# Mutations in a minibinder against a HEAT repeat protein

A phenylalanine projecting from a loop marked the binding site on the target, a HEAT repeat protein from Pseudomonadota (possibly a single domain of it). The starting design, a 65-residue minibinder, held this ring between its first two helices and laid an acidic loop against neighbouring target helices. All structures and outcomes here came from computer prediction, not laboratory measurement.

Target sequence: MNSSHDAALQKLLGEMAAAVACLDREAAEQVLESVQTVEPESVRVDVLNQLLLMTGHELHQKVAWEIQQLGSPSSVPFIRQVLERGFEPFDYTFSESGVIAKWFSHALAAINTPESIALIREFTRSEDKEVAEEMAYRLERLSL

Starting binder sequence: MLKSQLDLRDFLNSQGLSKAQKKAVMKEMRKRAKKMPDYDEEDEGDYLSEYFNEEQVKEIIKELQ

This is the structural model for those sequences.
């Protein structure tokens, strides 16, 4: 990561953190929207990966969807952290864990590397039955 | 008007419901959406706001209470 890359990454993360600290949902939405036009794509991916782990912006479903569209293998370790740590940070969605797991099963399927598939397979054995069922379904859809 | 998932969450948050009640409402909405002819089971998102307006959500809230 060169210094220009890191500066762009930190600027956008700082803008989101500021929006969160101010409880400014419109600012948070504007920051996420601006990420979609960021160049190069590697900066865009890095910002999204960090936003997946950041709490308080309440945009995690869209962040996961953007990660899916970009399909970067670099997102796999971040998705792993979410799956390992659980979905409490996403309680604001009022969604069942299987619904949230679906965001990530789709993203991992789109990435489609040995590592992303291995992660899906690992979480078919999740203690959370809804997560396990979604991951098993995703493997079935991939004919694996 | 439920133009987005954020609008839906804002609406639910405005209805004087507990967290458990909001989850139950979302679960029931999903159950009904799955029976709709335009529902896409392979959609990666849970975009329930696309299937319901505020009046329909209020009816679900009333039925579950």
């Amino acid at each position: 990561m060169n210094s220009s890359h890191d500066a762009a990454l930190q600027k956008l993360l700082g803008e989101m953190a500021a929006a969160v600290a101010c409880l400014d949902r419109e600012a948070a939405e504007q920051v996420l929207e601006s990420v979609q036009t960021v160049e190069p794509e590697s900066v865009r991916v890095d910002v999204l990966n960090q936003l997946l782990l950041m709490t308080g912006h309440e945009l995690h479903q869209k962040v996961a969807w953007e990660i899916q569209q970009l399909g970067s293998p670099s997102s796999v370790p971040f998705i792993r952290q979410v799956l390992e740590r659980g979905f409490e940070p996403f309680d604001y969605t009022f969604s069942e864990s299987g619904v949230i797991a679906k965001w990530f099963s789709h993203a991992l399927a789109a990435i489609n590397t040995p590592e992303s598939i291995a992660l899906i397979r690992e979480f078919t054995r999740s203690e959370d039955k809804e997560v396990a069922e979604e991951m098993a379904y995703r493997l079935e859809r991939l004919s694996l | 008007m439920l133009k987005s998932q954020l609008d839906l969450r804002d609406f639910l948050n405005s209805q004087g419901l507990s967290k458990a009640q909001k989850k139950a409402v979302m679960k029931e909405m999903r159950k009904r959406a799955k029976k709709m002819p335009d529902y896409d089971e392979e959609d990666e998102g849970d975009y329930l706001s696309e299937y319901f307006n505020e009046e329909q959500v209020k009816e679900i809230i009333k039925e579950l209470q």

Each round mutated the best design so far, called the parent, and was compared with it. Residues belong to the binder unless marked as the target's.

## Round 1: K19L

K19L, in helix 2, was predicted to stabilize the complex and was carried forward. The lysine had formed a salt bridge with target D91, whereas the leucine lay against the projecting phenylalanine, target F94. R9 and L12 also closed in on that ring. Better burial of the aromatic side chain probably outweighed the lost charge pair.

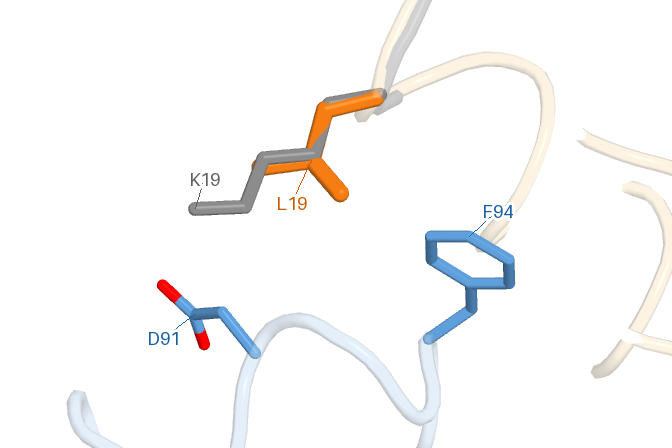
K19L beside target D91 and F94, with the old side chain in gray, the new one in orange and target residues in blue. Each close-up shows one of several predicted models, with close polar atoms joined by dashes; the text counts only contacts that most of the models share.

## Round 2: K22G+R30K

The helix 2 pair K22G+R30K scored far below the parent and was dropped. Glycine kept little of K22's contact with target F94. K30 only grazed target V99 and, despite its charge, lacked the arginine's salt bridge to target E96. R9 also ended up near the like-charged target R25. Either mutation could have caused the decline.

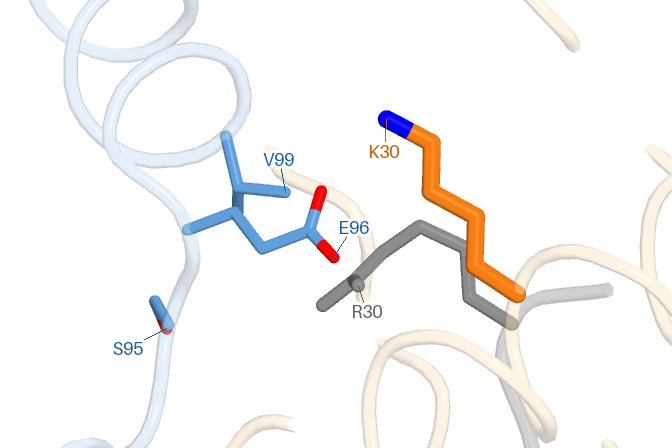
R30K with target S95, E96 and V99.

## Round 3: R9K

R9K, in helix 1, was predicted to be deleterious and was not kept. Arginine had stretched across target Y92, T93 and F94, but lysine retained only the last of these, and Y47 lost contact with target Q61. Since the charge was unchanged, the broad, flat end of arginine seemed to matter as a packing surface.

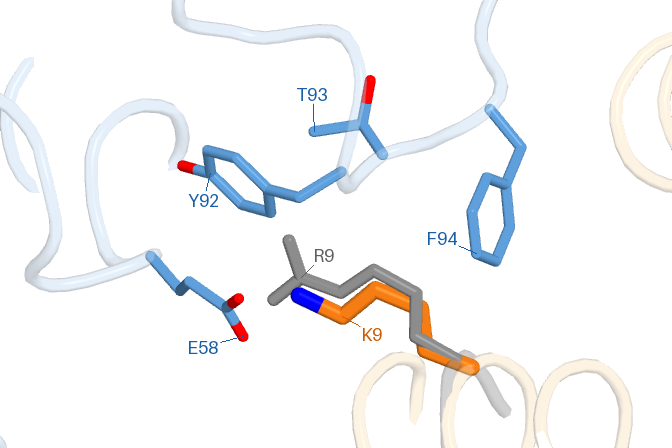
R9K with target E58, Y92, T93 and F94.

## Round 4: R30L

R30L was predicted to destabilize the complex severely, and the parent stood. Leucine could offer neither the reach nor the polar tip with which arginine had met target E96 and V99. That explanation remained tentative, because the variant could not be placed reliably on the target.

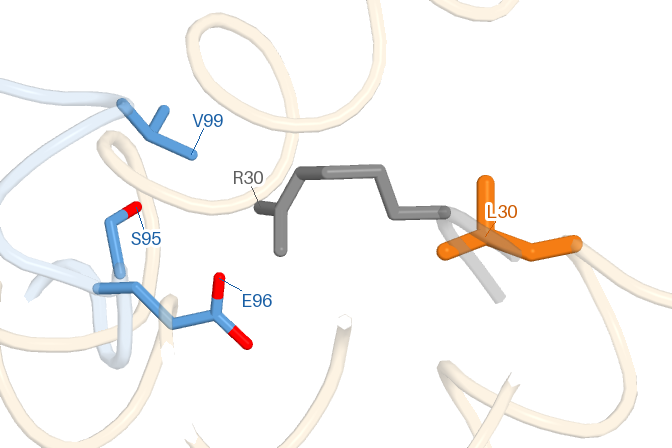
R30L, overlaid on the parent's pose, with target S95, E96 and V99.

## Round 5: N13Y+K22V

N13Y+K22V scored far below the parent and was discarded. N13 in helix 1 and K22 in helix 2 had both lined the pocket for target F94. A bulky tyrosine might have crowded it, or the branched valine might have weakened the helix, but no dependable binding geometry emerged to distinguish these possibilities.

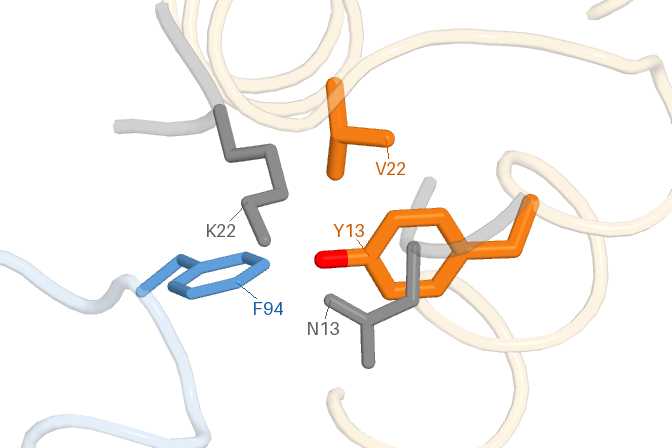
N13Y+K22V around target F94.

## Round 6: R9Y+E44N

R9Y+E44N was predicted to be neutral, so the parent was retained. Tyrosine preserved the packing on target Y92, T93 and F94, consistent with a need for a broad side chain at position 9. In the loop, E44 had rested against target W65, Q68 and H106; asparagine left the tryptophan, stayed on the histidine and hydrogen-bonded to the glutamine. Among other shifts, R30 traded its salt bridge with target E96 for a hydrogen bond to target S95.

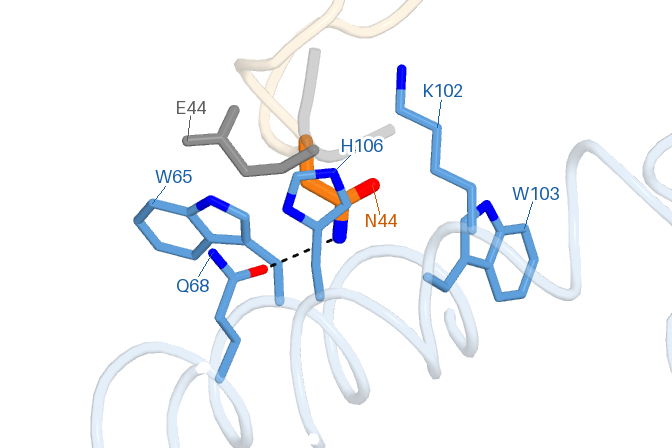
E44N with target W65, Q68, K102, W103 and H106.

## Round 7: R30V

Predicted to be strongly harmful, R30V was rejected. It removed the arginine that had engaged target E96 and V99 and, like leucine, left the binder's placement uncertain. A short aliphatic side chain appeared unable to span the gap from helix 2 to this part of the target.

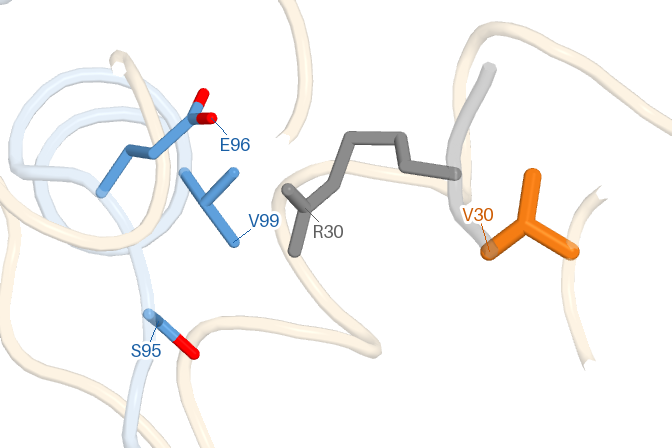
R30V, overlaid on the parent's pose, with target S95, E96 and V99.

## Round 8: L19R+M26F

With L19R+M26F, both in helix 2, the design scored far below the parent and was set aside. Arginine restored a salt bridge to target D91 but gave up leucine's contact with target F94. F26 touched that ring as methionine had, while L12 lost it, and some loop contacts also disappeared. Reversing the exchange of round 1 plausibly contributed, although the stiffer F26 may also have distorted the pocket.

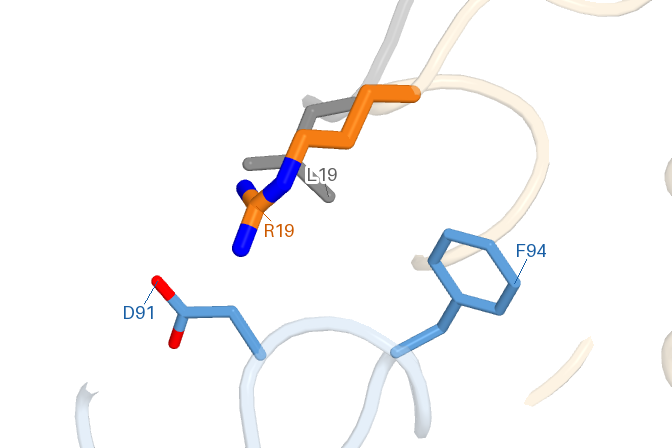
L19R with target D91 and F94.

## Round 9: L12W

L12W, in helix 1, was predicted to be highly deleterious and was not adopted. Tryptophan still contacted target F94, but R9 lost its packing on target Y92, T93 and F94. It instead paired with target E58, close to the positive target R25. The large indole had apparently displaced its neighbour, and the new salt bridge did not compensate.

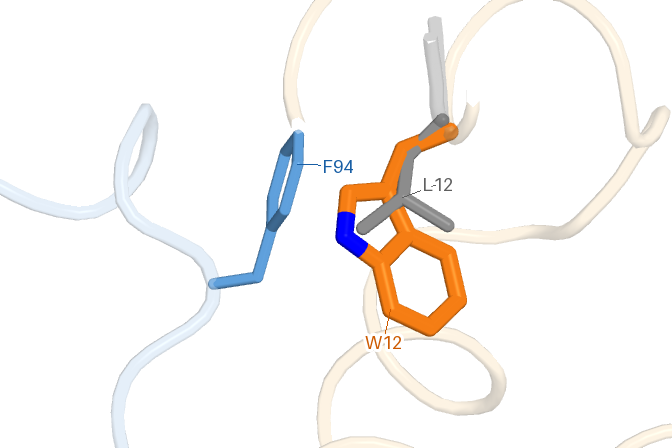
L12W beside target F94.

## Round 10: R30Y+E42Y

R30Y+E42Y scored below the parent, which remained in place. Y30 reached target V99 but made no salt bridge to target E96. In the loop, E42 had paired with target R138 and R141 and hydrogen-bonded to target Y137; Y42 instead lay against target H106. E44 and D46 lost packing too. Removing an acid from a basic patch was a likely cost, though the mutations were not tested separately.

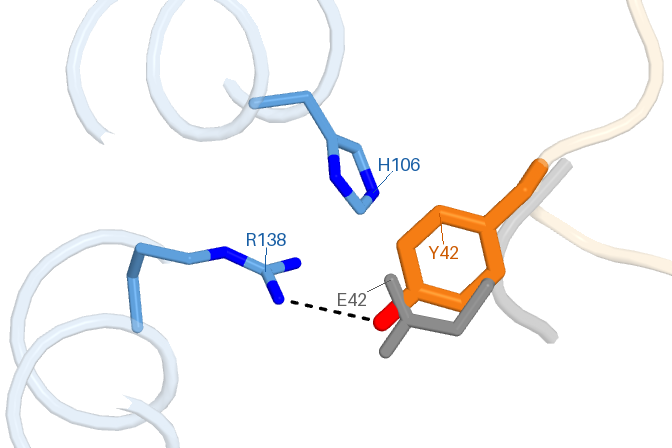
E42Y with target H106 and R138, the parent binder overlaid on the new pose.

## Round 11: E44P

The loop mutation E44P was predicted to be beneficial and gave the new parent. Glutamate had contacted target W65, Q68 and H106, whereas proline sat against target K102 and H106. The G45 backbone gained a hydrogen bond to target Q61, which Y47 no longer touched. Proline restricts backbone motion and may have held the loop in a shape suited to this surface.

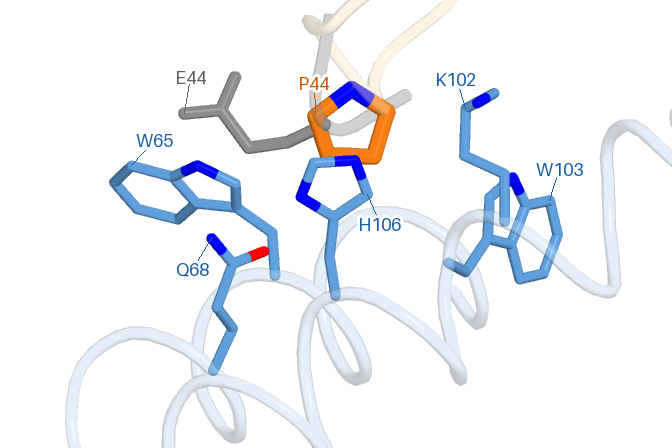
E44P with target W65, Q68, K102, W103 and H106.

## Round 12: R9T

R9T was predicted to destabilize the complex greatly and was dropped. Like lysine, threonine kept target F94 but lost target Y92 and T93, and several loop contacts rearranged. Its small, branched side chain was presumably too short to cover the surface that arginine and tyrosine had both spanned.

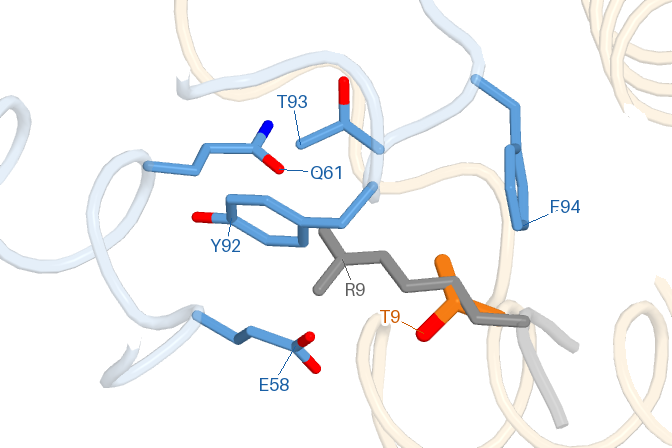
R9T with target E58, Q61, Y92, T93 and F94.

## Round 13: L19V+P44L

L19V+P44L scored far below the parent and went no further. In the parent, L19 contacted target D91 and F94, and P44 contacted target K102 and H106. The variant yielded no trustworthy arrangement, so shorter reach at position 19 and a looser loop were only possible causes.

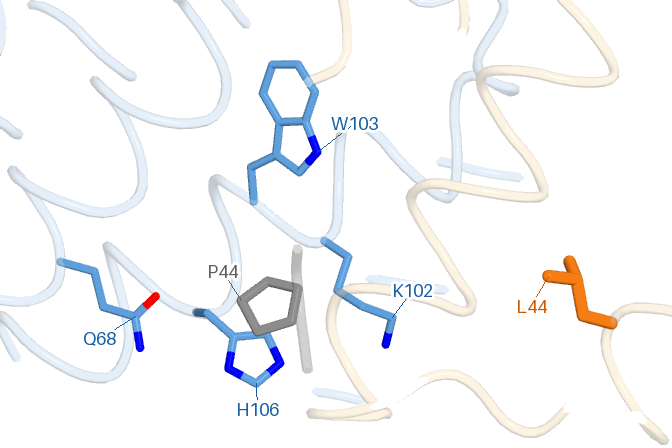
P44L, overlaid on the parent's pose, with target Q68, K102, W103 and H106.

## Round 14: K34L+E41P

K34L+E41P was predicted to be helpful, and both mutations were kept. Position 34 in helix 2 had no persistent target contact before or after, and loop position 41 only brushed target K102, so their own contacts did not explain the gain. Nearby, E42 gained a salt bridge to target K102 and packing on target H106, and the P44 backbone hydrogen-bonded to target W103. Hydrogen bonds to target Y137 and Q61 were lost, as was the R30 salt bridge to target E96. The benefit may have come indirectly, through loop shape.

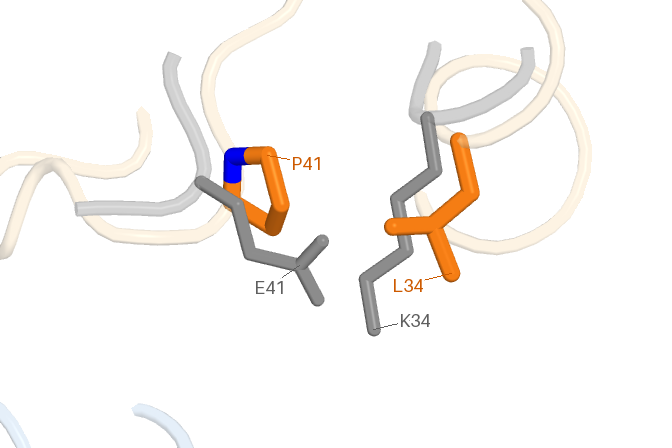
K34L+E41P, with no target residue close enough to be drawn.

## Round 15: G45Q

G45Q scored level with the parent and was not retained. This loop glycine had scarcely reached target Q61, while glutamine lay against target W65. The P44 backbone hydrogen bond moved from target W103 to target Q61, and D46 left target V99. Gains and losses seemed to cancel.

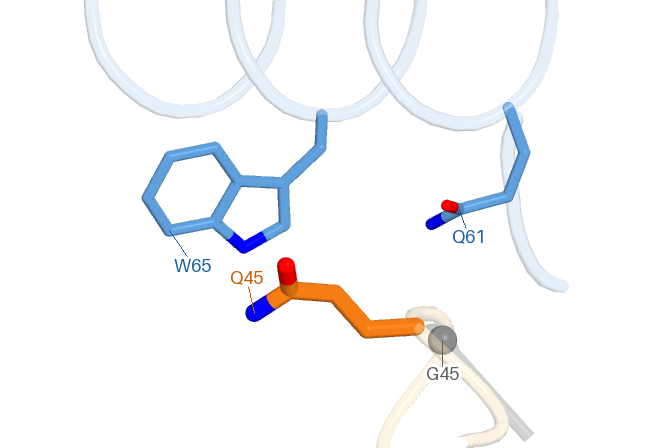
G45Q with target Q61 and W65.

## Round 16: D10T

D10T, in helix 1, was predicted to be harmless but no improvement, and the parent was unchanged. Threonine gave up the salt bridge to target R25 and found no lasting contact of its own, while P44 gained packing on target W103. That charge pair appeared to contribute little.

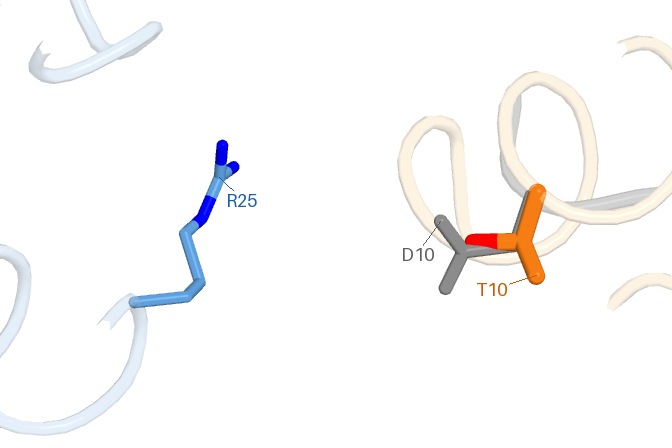
D10T beside target R25.

## Round 17: E42D+G45Q

The loop pair E42D+G45Q scored above the parent and was adopted. Aspartate kept the salt bridges to target K102, R138 and R141 and added a hydrogen bond to target H106, despite lying near the acidic target E134. Q45 again met target W65, with loop shifts resembling those of round 15. In helix 2, K27 paired with target E96 and R30 hydrogen-bonded to target S95. Because G45Q alone had been neutral on this parent, the shorter acid probably made the difference, either itself or together with Q45.

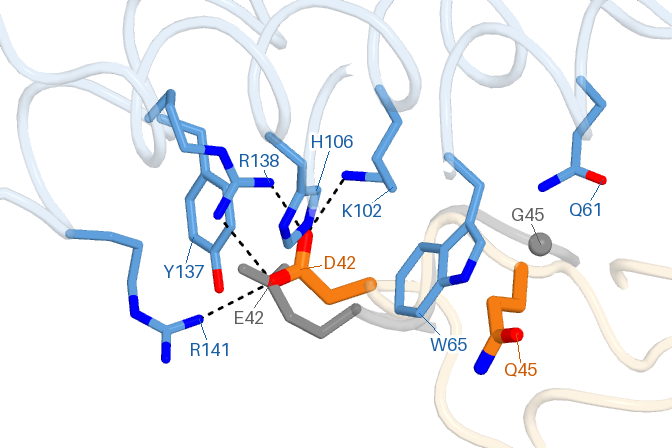
E42D+G45Q with target Q61, W65, K102, H106, Y137, R138 and R141.

## The final design

The best design was that of round 17, carrying K19L+K34L+E41P+E42D+E44P+G45Q. It scored far above the starting design, and its interface was predicted with confidence.

Final binder sequence: MLKSQLDLRDFLNSQGLSLAQKKAVMKEMRKRALKMPDYDPDDPQDYLSEYFNEEQVKEIIKELQ

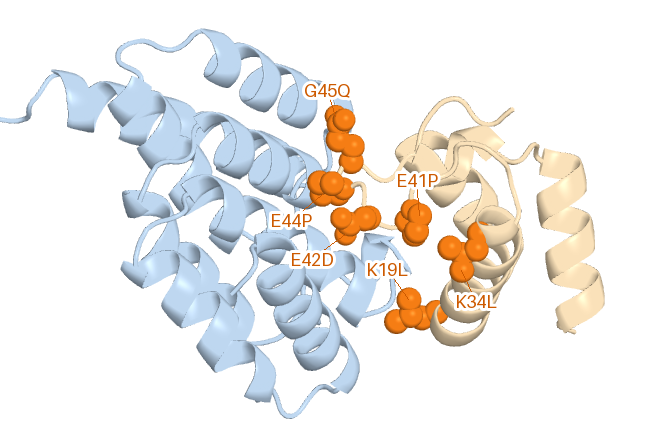
The final complex, with the target in pale blue, the binder in pale orange and side chains that differ from the start as orange spheres.

## What this target wants from a binder

The predictions favored a close-fitting pocket around target F94, built from R9, L12, N13, L19, K22, K23 and M26. Leucine suited position 19 better than lysine and position 12 better than tryptophan. Position 9 called for a long, broad side chain covering target Y92 and T93: arginine, or possibly tyrosine. Position 30 favored arginine, apparently for its reach to target V99 and the polar loop beside it, since its salt bridge could be lost in an improved design.

In the binder loop, the predictions favored an acid at position 42, facing target K102, R138 and R141, with aspartate doing best in the company of Q45. Proline suited position 44 against target H106, while P41 and L34 were supported only as a pair. The charge at position 10 was dispensable. The predictions argued against shortening positions 9 or 30, crowding the phenylalanine pocket, or trading its packing for a salt bridge.